# A minibinder and the loops of a TlpA-family protein

The starting design is a helical minibinder of 73 residues that has no reliably predicted way of sitting on its target, a TlpA disulfide reductase family protein from Dyadobacter. Every structure and outcome described here is computed, not measured.

Target sequence: MCRKQYKIFIICAMLIGCYSARAQPVEIKEGNVAPEIRVPNLKGDTIALSSLRGNLVLIDFWASWCAPCMEEQSELKQLYSKYGHLNGNVKGLRIFGVSLDSKKEAWKKAVRKYNLPWAQVSDLKFWTSPVAKDYQIEALPFNVIVDEQGVIIAMNLHGEALNDFVASYLKEK

Starting binder: SLRARIRQILRDIKEALDAWLERDPDDAEGRELASELFRYFARLRDGEVSEEFEREVREFREQVRRARRRAEQ

Predicted structure:
């Protein structure tokens, strides 16, 4: 009896304290800083998402085995062509392509076939990717848009909604 | 709610595939099933919520369970 009452009080206090003290996971929502991504490109160089600070960044999660992702790539190329080099001071839209492939050759073949001109990185871990876990990815395609300080300002925009968001944001800046 | 039930079933399937592909990341059947799971999540995200969809998702769960048992033999 005493141990059960003691456990109930401790559990309640620890749950309150856990909310306050243990909350370190980066929640994927607008207003939060996007989790860091530091994984290799096709050349084997580690590229960090934080290296793109100072730009509007579209983080594009895709995979070569994801047919809707591949259908979207032509639209992303048009968006990048239009906004990727707005004013010569390198401020504008950057796209950070994160592949959830596990086989380097499939990833490389897709990047080459579709002529994807922006940064392309992968941890080559497919389903067990720590990046996919950090971003709580359940479906592809998926994207996150971060501002110049890496703060999430939109998520999972596609098609006209994505184009309108990018156009509106960069027009005001 | 029906959406919440469907999502929970899909998360249960994800946990099973996580365990499978952690042990054998290159298993072709496991990868194909994982790709199919992503398509189910995309359908739910895009607003497909019906008892027919729930039945389809439950059937997929059984397909994954059977495939895992075969892979363990």

Each variant is compared with the parent sequence, the best design up to that point. All changes are in the binder.

## Helices 1 and 2 together

Problem: Will R7I and D18P in helix 1, with F38I and R45N in helix 2, let the binder engage the target more strongly?

Solution: No, it is predicted to engage less strongly, and its placement stays uncertain. Proline may disturb helix 1, but the changes cannot be judged separately.

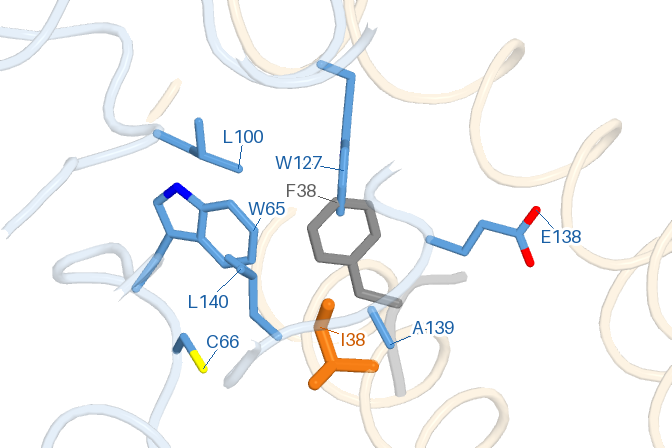
F38I near the target's Trp65, Trp127 and Leu140, with the old side chain gray, the new one orange and target residues blue. The close-ups each come from a single predicted structure, whose polar contacts are dashed; the discussion ignores those that don't recur across predictions.

Problem: Is combining K14M in helix 1 with A34S, L37I and R45L in helix 2 harmful or helpful?

Solution: Harmful, the prediction suggests. Two positive charges give way to hydrophobic side chains, and no dependable interface emerges.

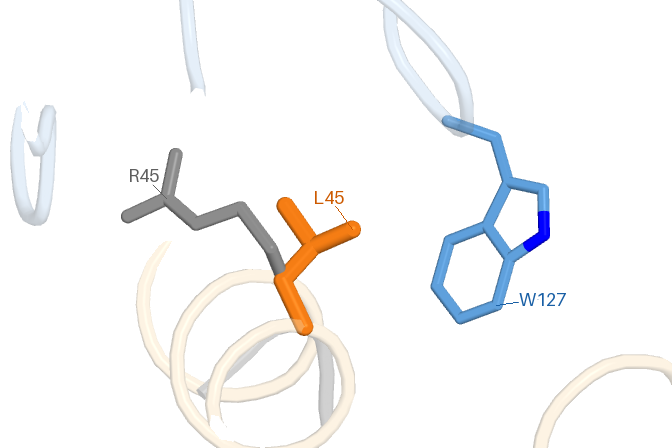
R45L and the target's Trp127, with the old binder laid onto the new pose.

Problem: What do R7M, L21W, F38M and F41K do to the interaction with the target?

Solution: They loosen the modelled interaction. Helix 1 becomes more hydrophobic and helix 2 loses two aromatic rings, but there are no trustworthy contacts to show which matters.

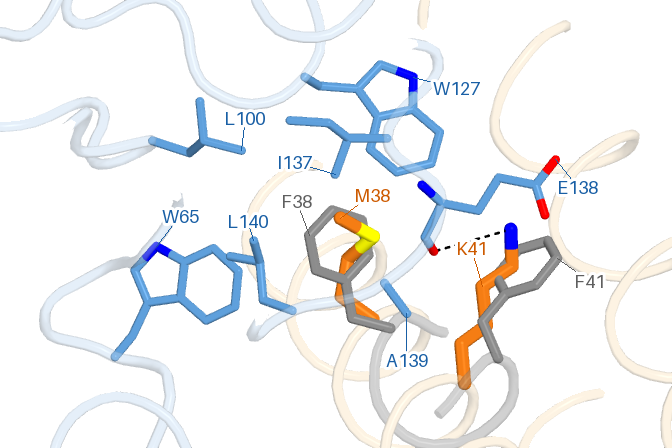
F38M and F41K near the target's Trp65, Trp127 and Glu138.

## Along helix 2

Problem: What happens to binding in the R45M variant?

Solution: It is expected to go down. Methionine keeps a long, flexible side chain but lacks arginine's charge and hydrogen-bond donors. The binder's position remains unresolved.

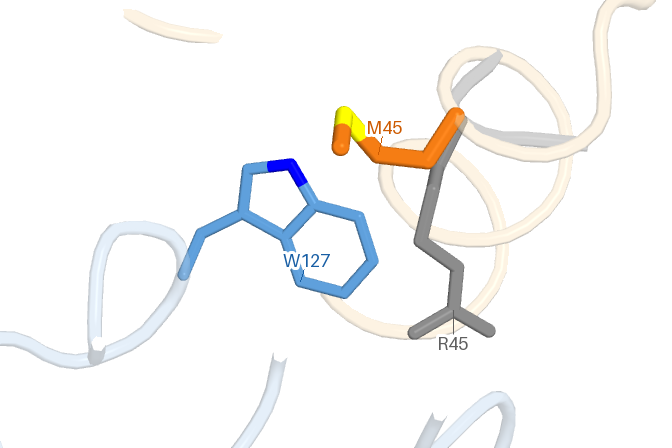
R45M and the target's Trp127, with the old binder superimposed on the new pose.

Problem: Does R45E reduce the binder's affinity for the target?

Solution: Yes, predicted affinity decreases, again without a clear pose. Neither removing nor reversing the charge helps, hinting that arginine has something to offer here.

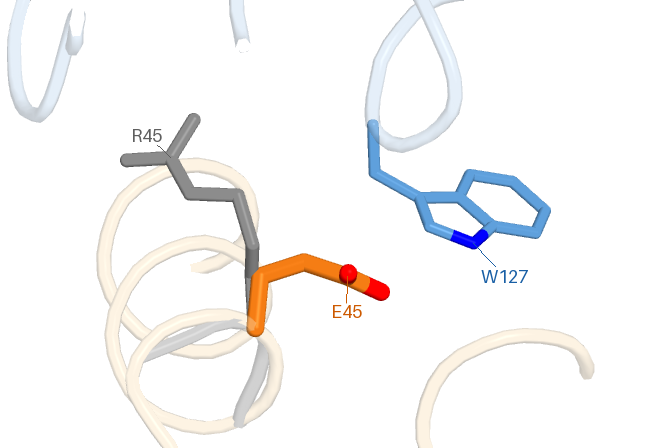
R45E and the target's Trp127, with the old binder laid onto the new pose.

Problem: Will F41L let the binder engage the target more strongly?

Solution: No, less strongly in the model. Leucine is still hydrophobic but lacks the broad, flat ring. No reliable contacts account for the loss.

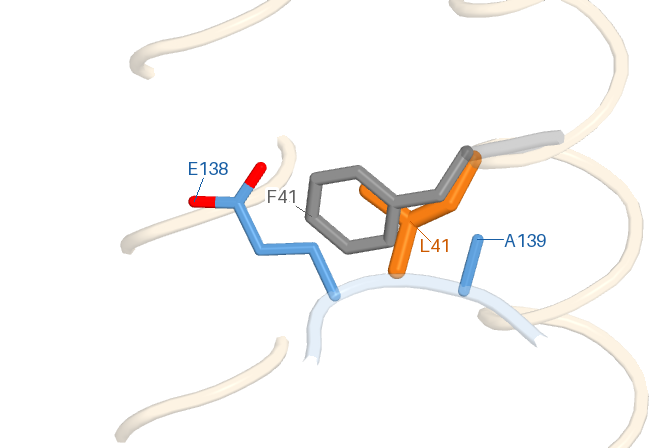
F41L beside the target's Glu138 and Ala139.

Problem: Is L37F harmful or helpful?

Solution: Harmful, by prediction. This opposite swap adds a ring, and it too leaves the binder without a settled position.

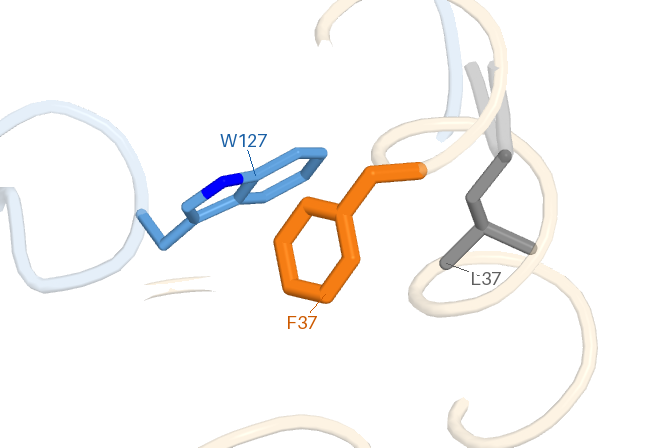
L37F beside the target's Trp127.

## Around positions 14 and 38

Problem: What does K14R, in helix 1, do to the interaction?

Solution: Nothing notable; the predicted interaction holds. Where lysine had no dependable contacts, Arg14 rests against the target's Trp127 and hydrogen-bonds to the backbone of its Ile137. Arginine's flat, donor-rich tip suits both roles, but with no overall gain the parent sequence keeps lysine.

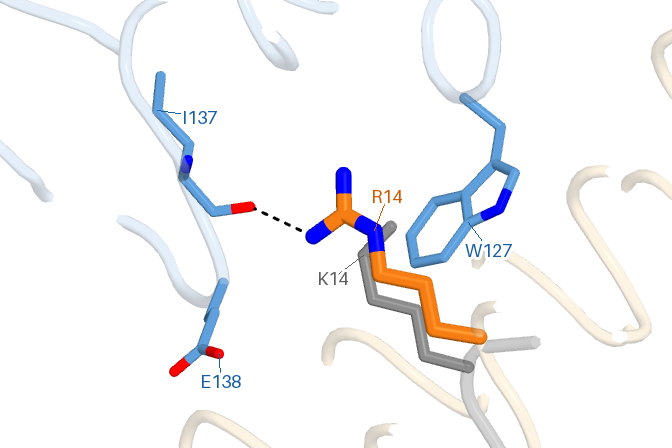
K14R near the target's Trp127, Ile137 and Glu138.

Problem: What happens to binding in the F38K variant?

Solution: Computed binding goes down. A flexible, charged side chain replaces a hydrophobic ring on helix 2, and the pose is too uncertain to interpret.

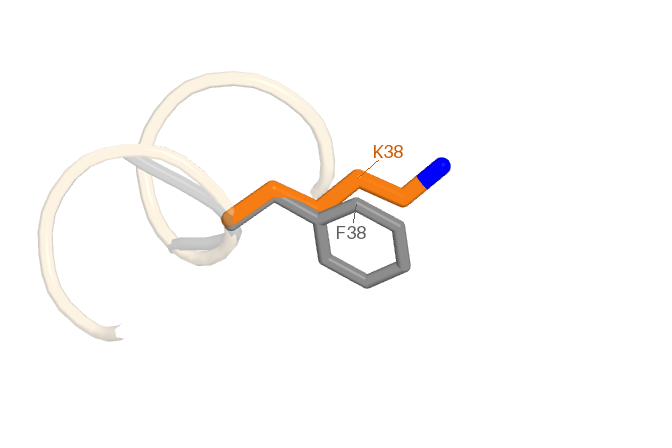
F38K with the old binder laid onto the new pose and no target residue close enough to draw.

Problem: Does K14L reduce the binder's affinity?

Solution: No, predicted affinity seems steady, and the placement is still unclear. At this stage position 14 tolerates a charged or a hydrophobic residue, and Lys14 stays.

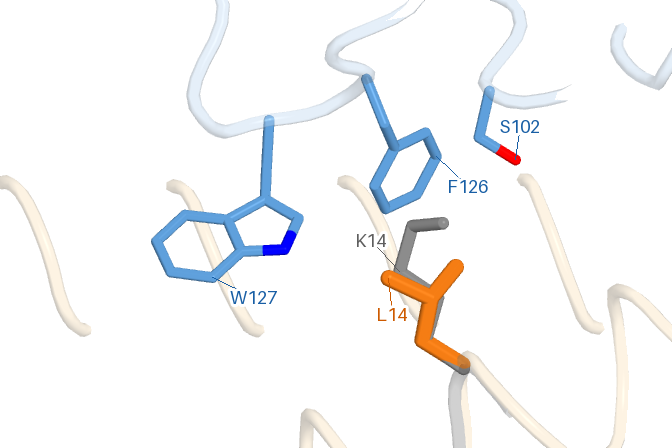
K14L near the target's Ser102, Phe126 and Trp127, with the old binder superimposed on the new pose.

Problem: Will F38Y let the binder engage the target more strongly?

Solution: No, weaker engagement is expected. Tyrosine adds only a hydroxyl, which takes room and needs a partner, but no firm pose shows whether that is the trouble.

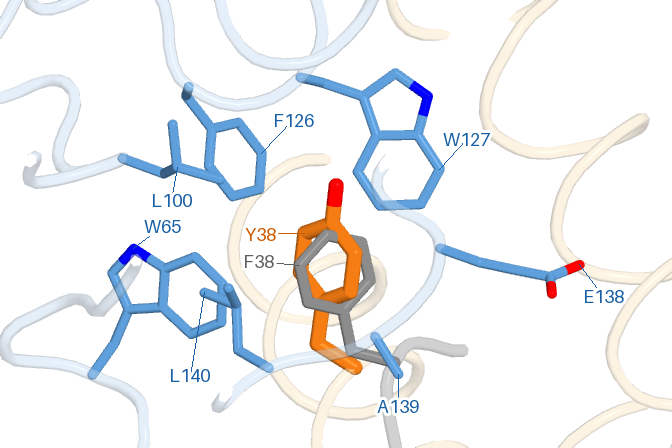
F38Y among the target's Trp65, Phe126, Trp127 and Leu140.

Problem: Is the helix 2 set A34G, L37A, F38H and R39D harmful or helpful?

Solution: Harmful, as modelled. The set trims hydrophobic surface and reverses a charge, without producing a defined interface. No single change can be blamed.

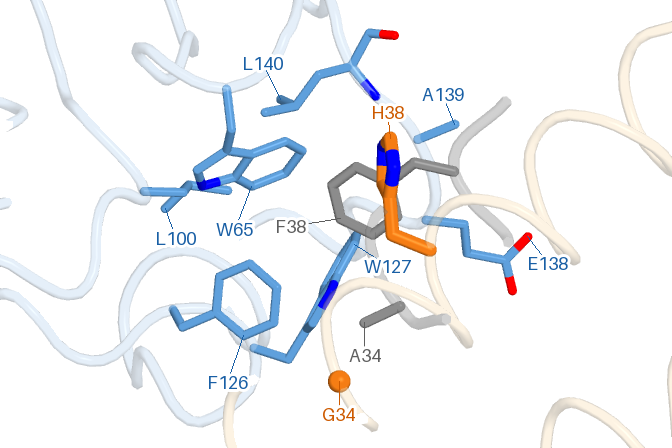
F38H and A34G near the target's Trp65, Phe126 and Trp127.

Problem: What does A42Y do to the interaction?

Solution: It is predicted to loosen it. A large ring replaces a methyl group on helix 2. Crowding is conceivable, but the unresolved pose cannot confirm it.

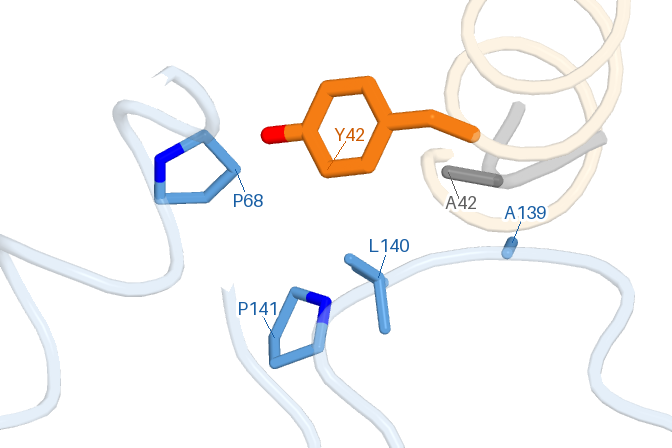
A42Y near the target's Pro68, Ala139, Leu140 and Pro141.

Problem: What happens to binding in the variant with R7M, D18L, F38Y and R45K?

Solution: It goes down in the prediction, with no reliable contacts to explain why. F38Y is unfavorable alone and may contribute. The starting design remains the parent sequence.

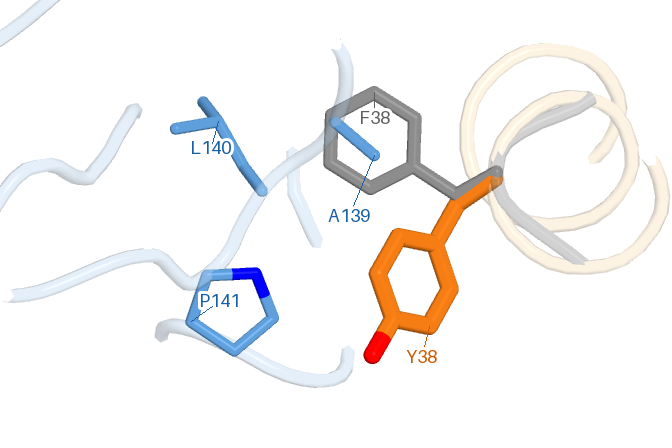
F38Y near the target's Ala139, Leu140 and Pro141, with the old binder laid onto the new pose.

## The helical face and the target's loops

Problem: Does S35I, in helix 2, reduce the binder's affinity?

Solution: No, predicted affinity increases greatly, and the binder takes up a defined position. Ile35 nestles against the target's Trp65 and Phe126. Its branched hydrocarbon presumably covers these aromatic loop residues as a small, polar serine cannot. S35I is carried forward into a new parent sequence.

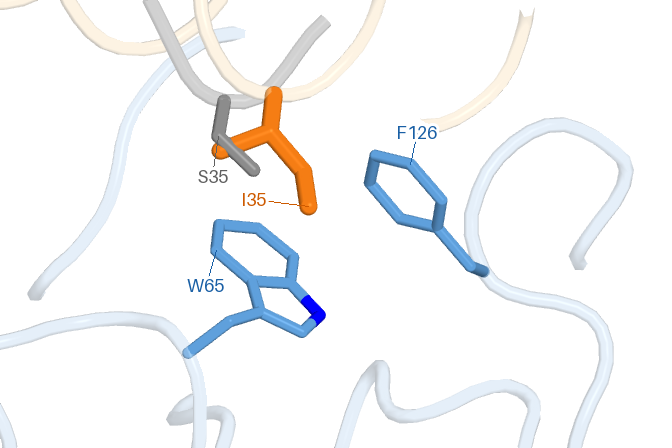
S35I beside the target's Trp65 and Phe126.

Problem: Will L21I, L37Y, F41L and R45K let the binder engage the target more strongly?

Solution: No, far less strongly by prediction, and the defined pose is lost. In the parent sequence, the binder's Leu21 and Leu37 lie against the target's Trp127, Phe41 leans on the target's Glu138, and Arg45 hydrogen-bonds to the backbone of the target's Pro141. Even chemically similar replacements may spoil this fit when made together.

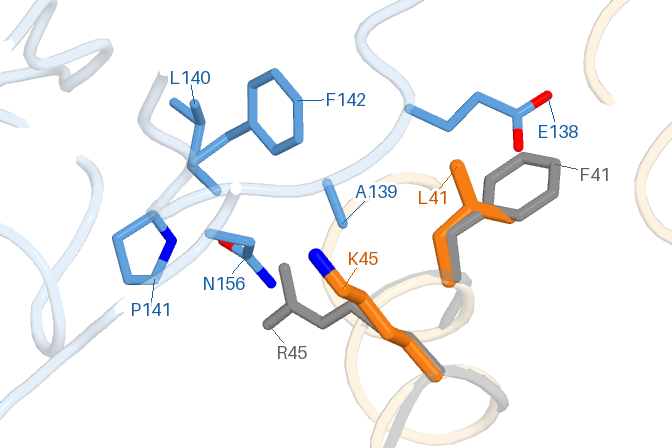
R45K and F41L near the target's Glu138, Pro141 and Asn156, with the variant laid onto the earlier design's pose.

Problem: Is combining L37F, F38Y, R39Q and A42P harmful or helpful?

Solution: Very harmful, the model indicates, and the placement becomes uncertain again. In the parent sequence, Leu37 meets the target's Trp127, while Phe38 sits among the target's Trp65, Phe126, Trp127 and Ile137 through Leu140. The binder's Arg39 hydrogen-bonds to the Trp65 backbone, and its Ala42 just grazes the target's Ala139 and Leu140. Larger rings could crowd this site and proline could kink helix 2, though neither effect is isolated.

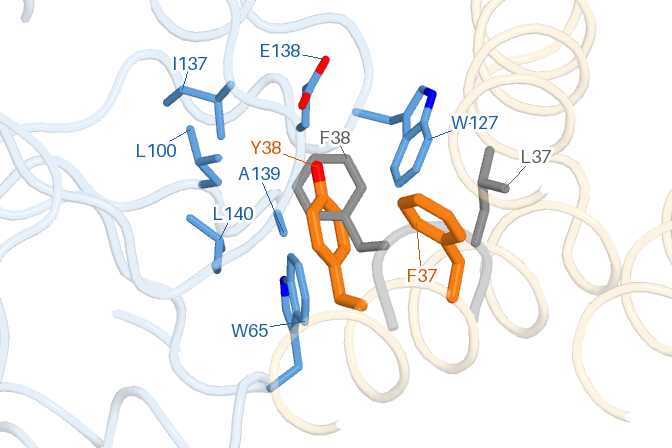
F38Y and L37F near the target's Trp65, Trp127 and Leu140.

Problem: What do D18I, R31I, A34G and F38H do to the interaction?

Solution: They tighten the predicted interaction greatly, and all are kept. On helix 1, Ile18 packs against the target's Trp127, replacing aspartate's hydrogen bond to it. On helix 2, Arg31 in the parent sequence hydrogen-bonds to the target's Ser102 but sits near the like charge of its Lys103. Ile31 gives up that bond, probably relieves the repulsion, and covers the target's Phe126.

Gly34 trades alanine's packing on Phe126 and Trp127 for a backbone hydrogen bond to Trp127. His38 touches less of the target than phenylalanine, but still meets Trp65, Trp127 and Leu140 and adds a hydrogen bond to the Leu140 backbone.

Helix 1 also rearranges its contacts. The binder's Lys14, Leu17 and Leu21 no longer pack on Trp127. Lys14 now bonds to the target's Ile137 backbone, Leu21 meets Phe126, and the binder's Glu22 rests on the target's Thr128.

No single change can take the credit. A34G and F38H also appear in the unfavorable variant with L37A and R39D, which lacks Ile35, so their value may depend on their neighbors.

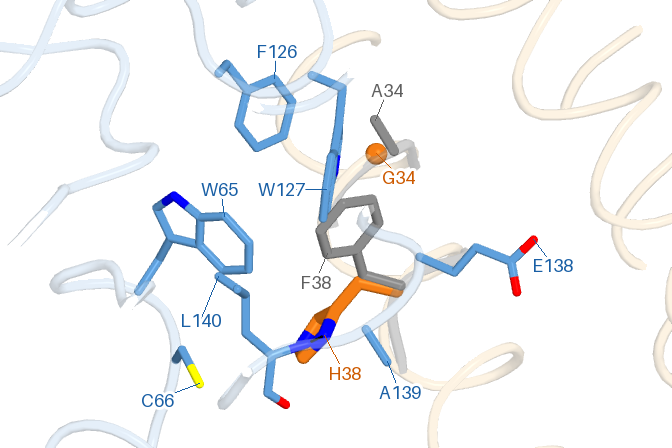
F38H and A34G near the target's Trp65, Phe126, Trp127 and Leu140.

## What the target wants from a binder

The best design carries D18I, R31I, A34G, S35I and F38H. It is predicted to bind far better than the start, through a confidently modelled interface.

Final binder: SLRARIRQILRDIKEALIAWLERDPDDAEGIELGIELHRYFARLRDGEVSEEFEREVREFREQVRRARRRAEQ

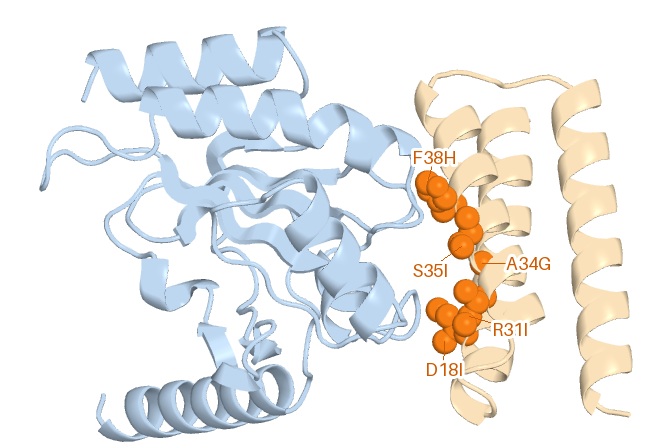
The whole final complex, with the target pale blue, the binder pale orange and side chains that differ from the start as orange spheres.

The predictions favor hydrophobic cover for the target's aromatic loop residues Trp65, Phe126 and Trp127. Isoleucine at binder position 35 has the clearest support, joined by Ile18, Leu21 and Ile31. In that setting, they favor glycine at 34, whose backbone bonds to Trp127, and histidine at 38, which both packs and bonds to the Leu140 backbone.

Around this core, the modelled interface pairs opposite charges: the binder's Arg7 and Arg11 with the target's Glu138, and the binder's loop residue Asp26 with the target's Lys103. The binder's Lys14 and Arg45 donate hydrogen bonds to the target backbone at Ile137 and Pro141, and its Phe41 lies against Glu138.

The predictions discourage replacing Arg45 or Phe41, placing lysine or tyrosine at 38, and enlarging 37 or 42, although the single changes behind this advice all come before the binder has a defined pose. Proline within the helices and positive charge beside the target's Lys103 also look best avoided, on the weaker evidence of combined changes.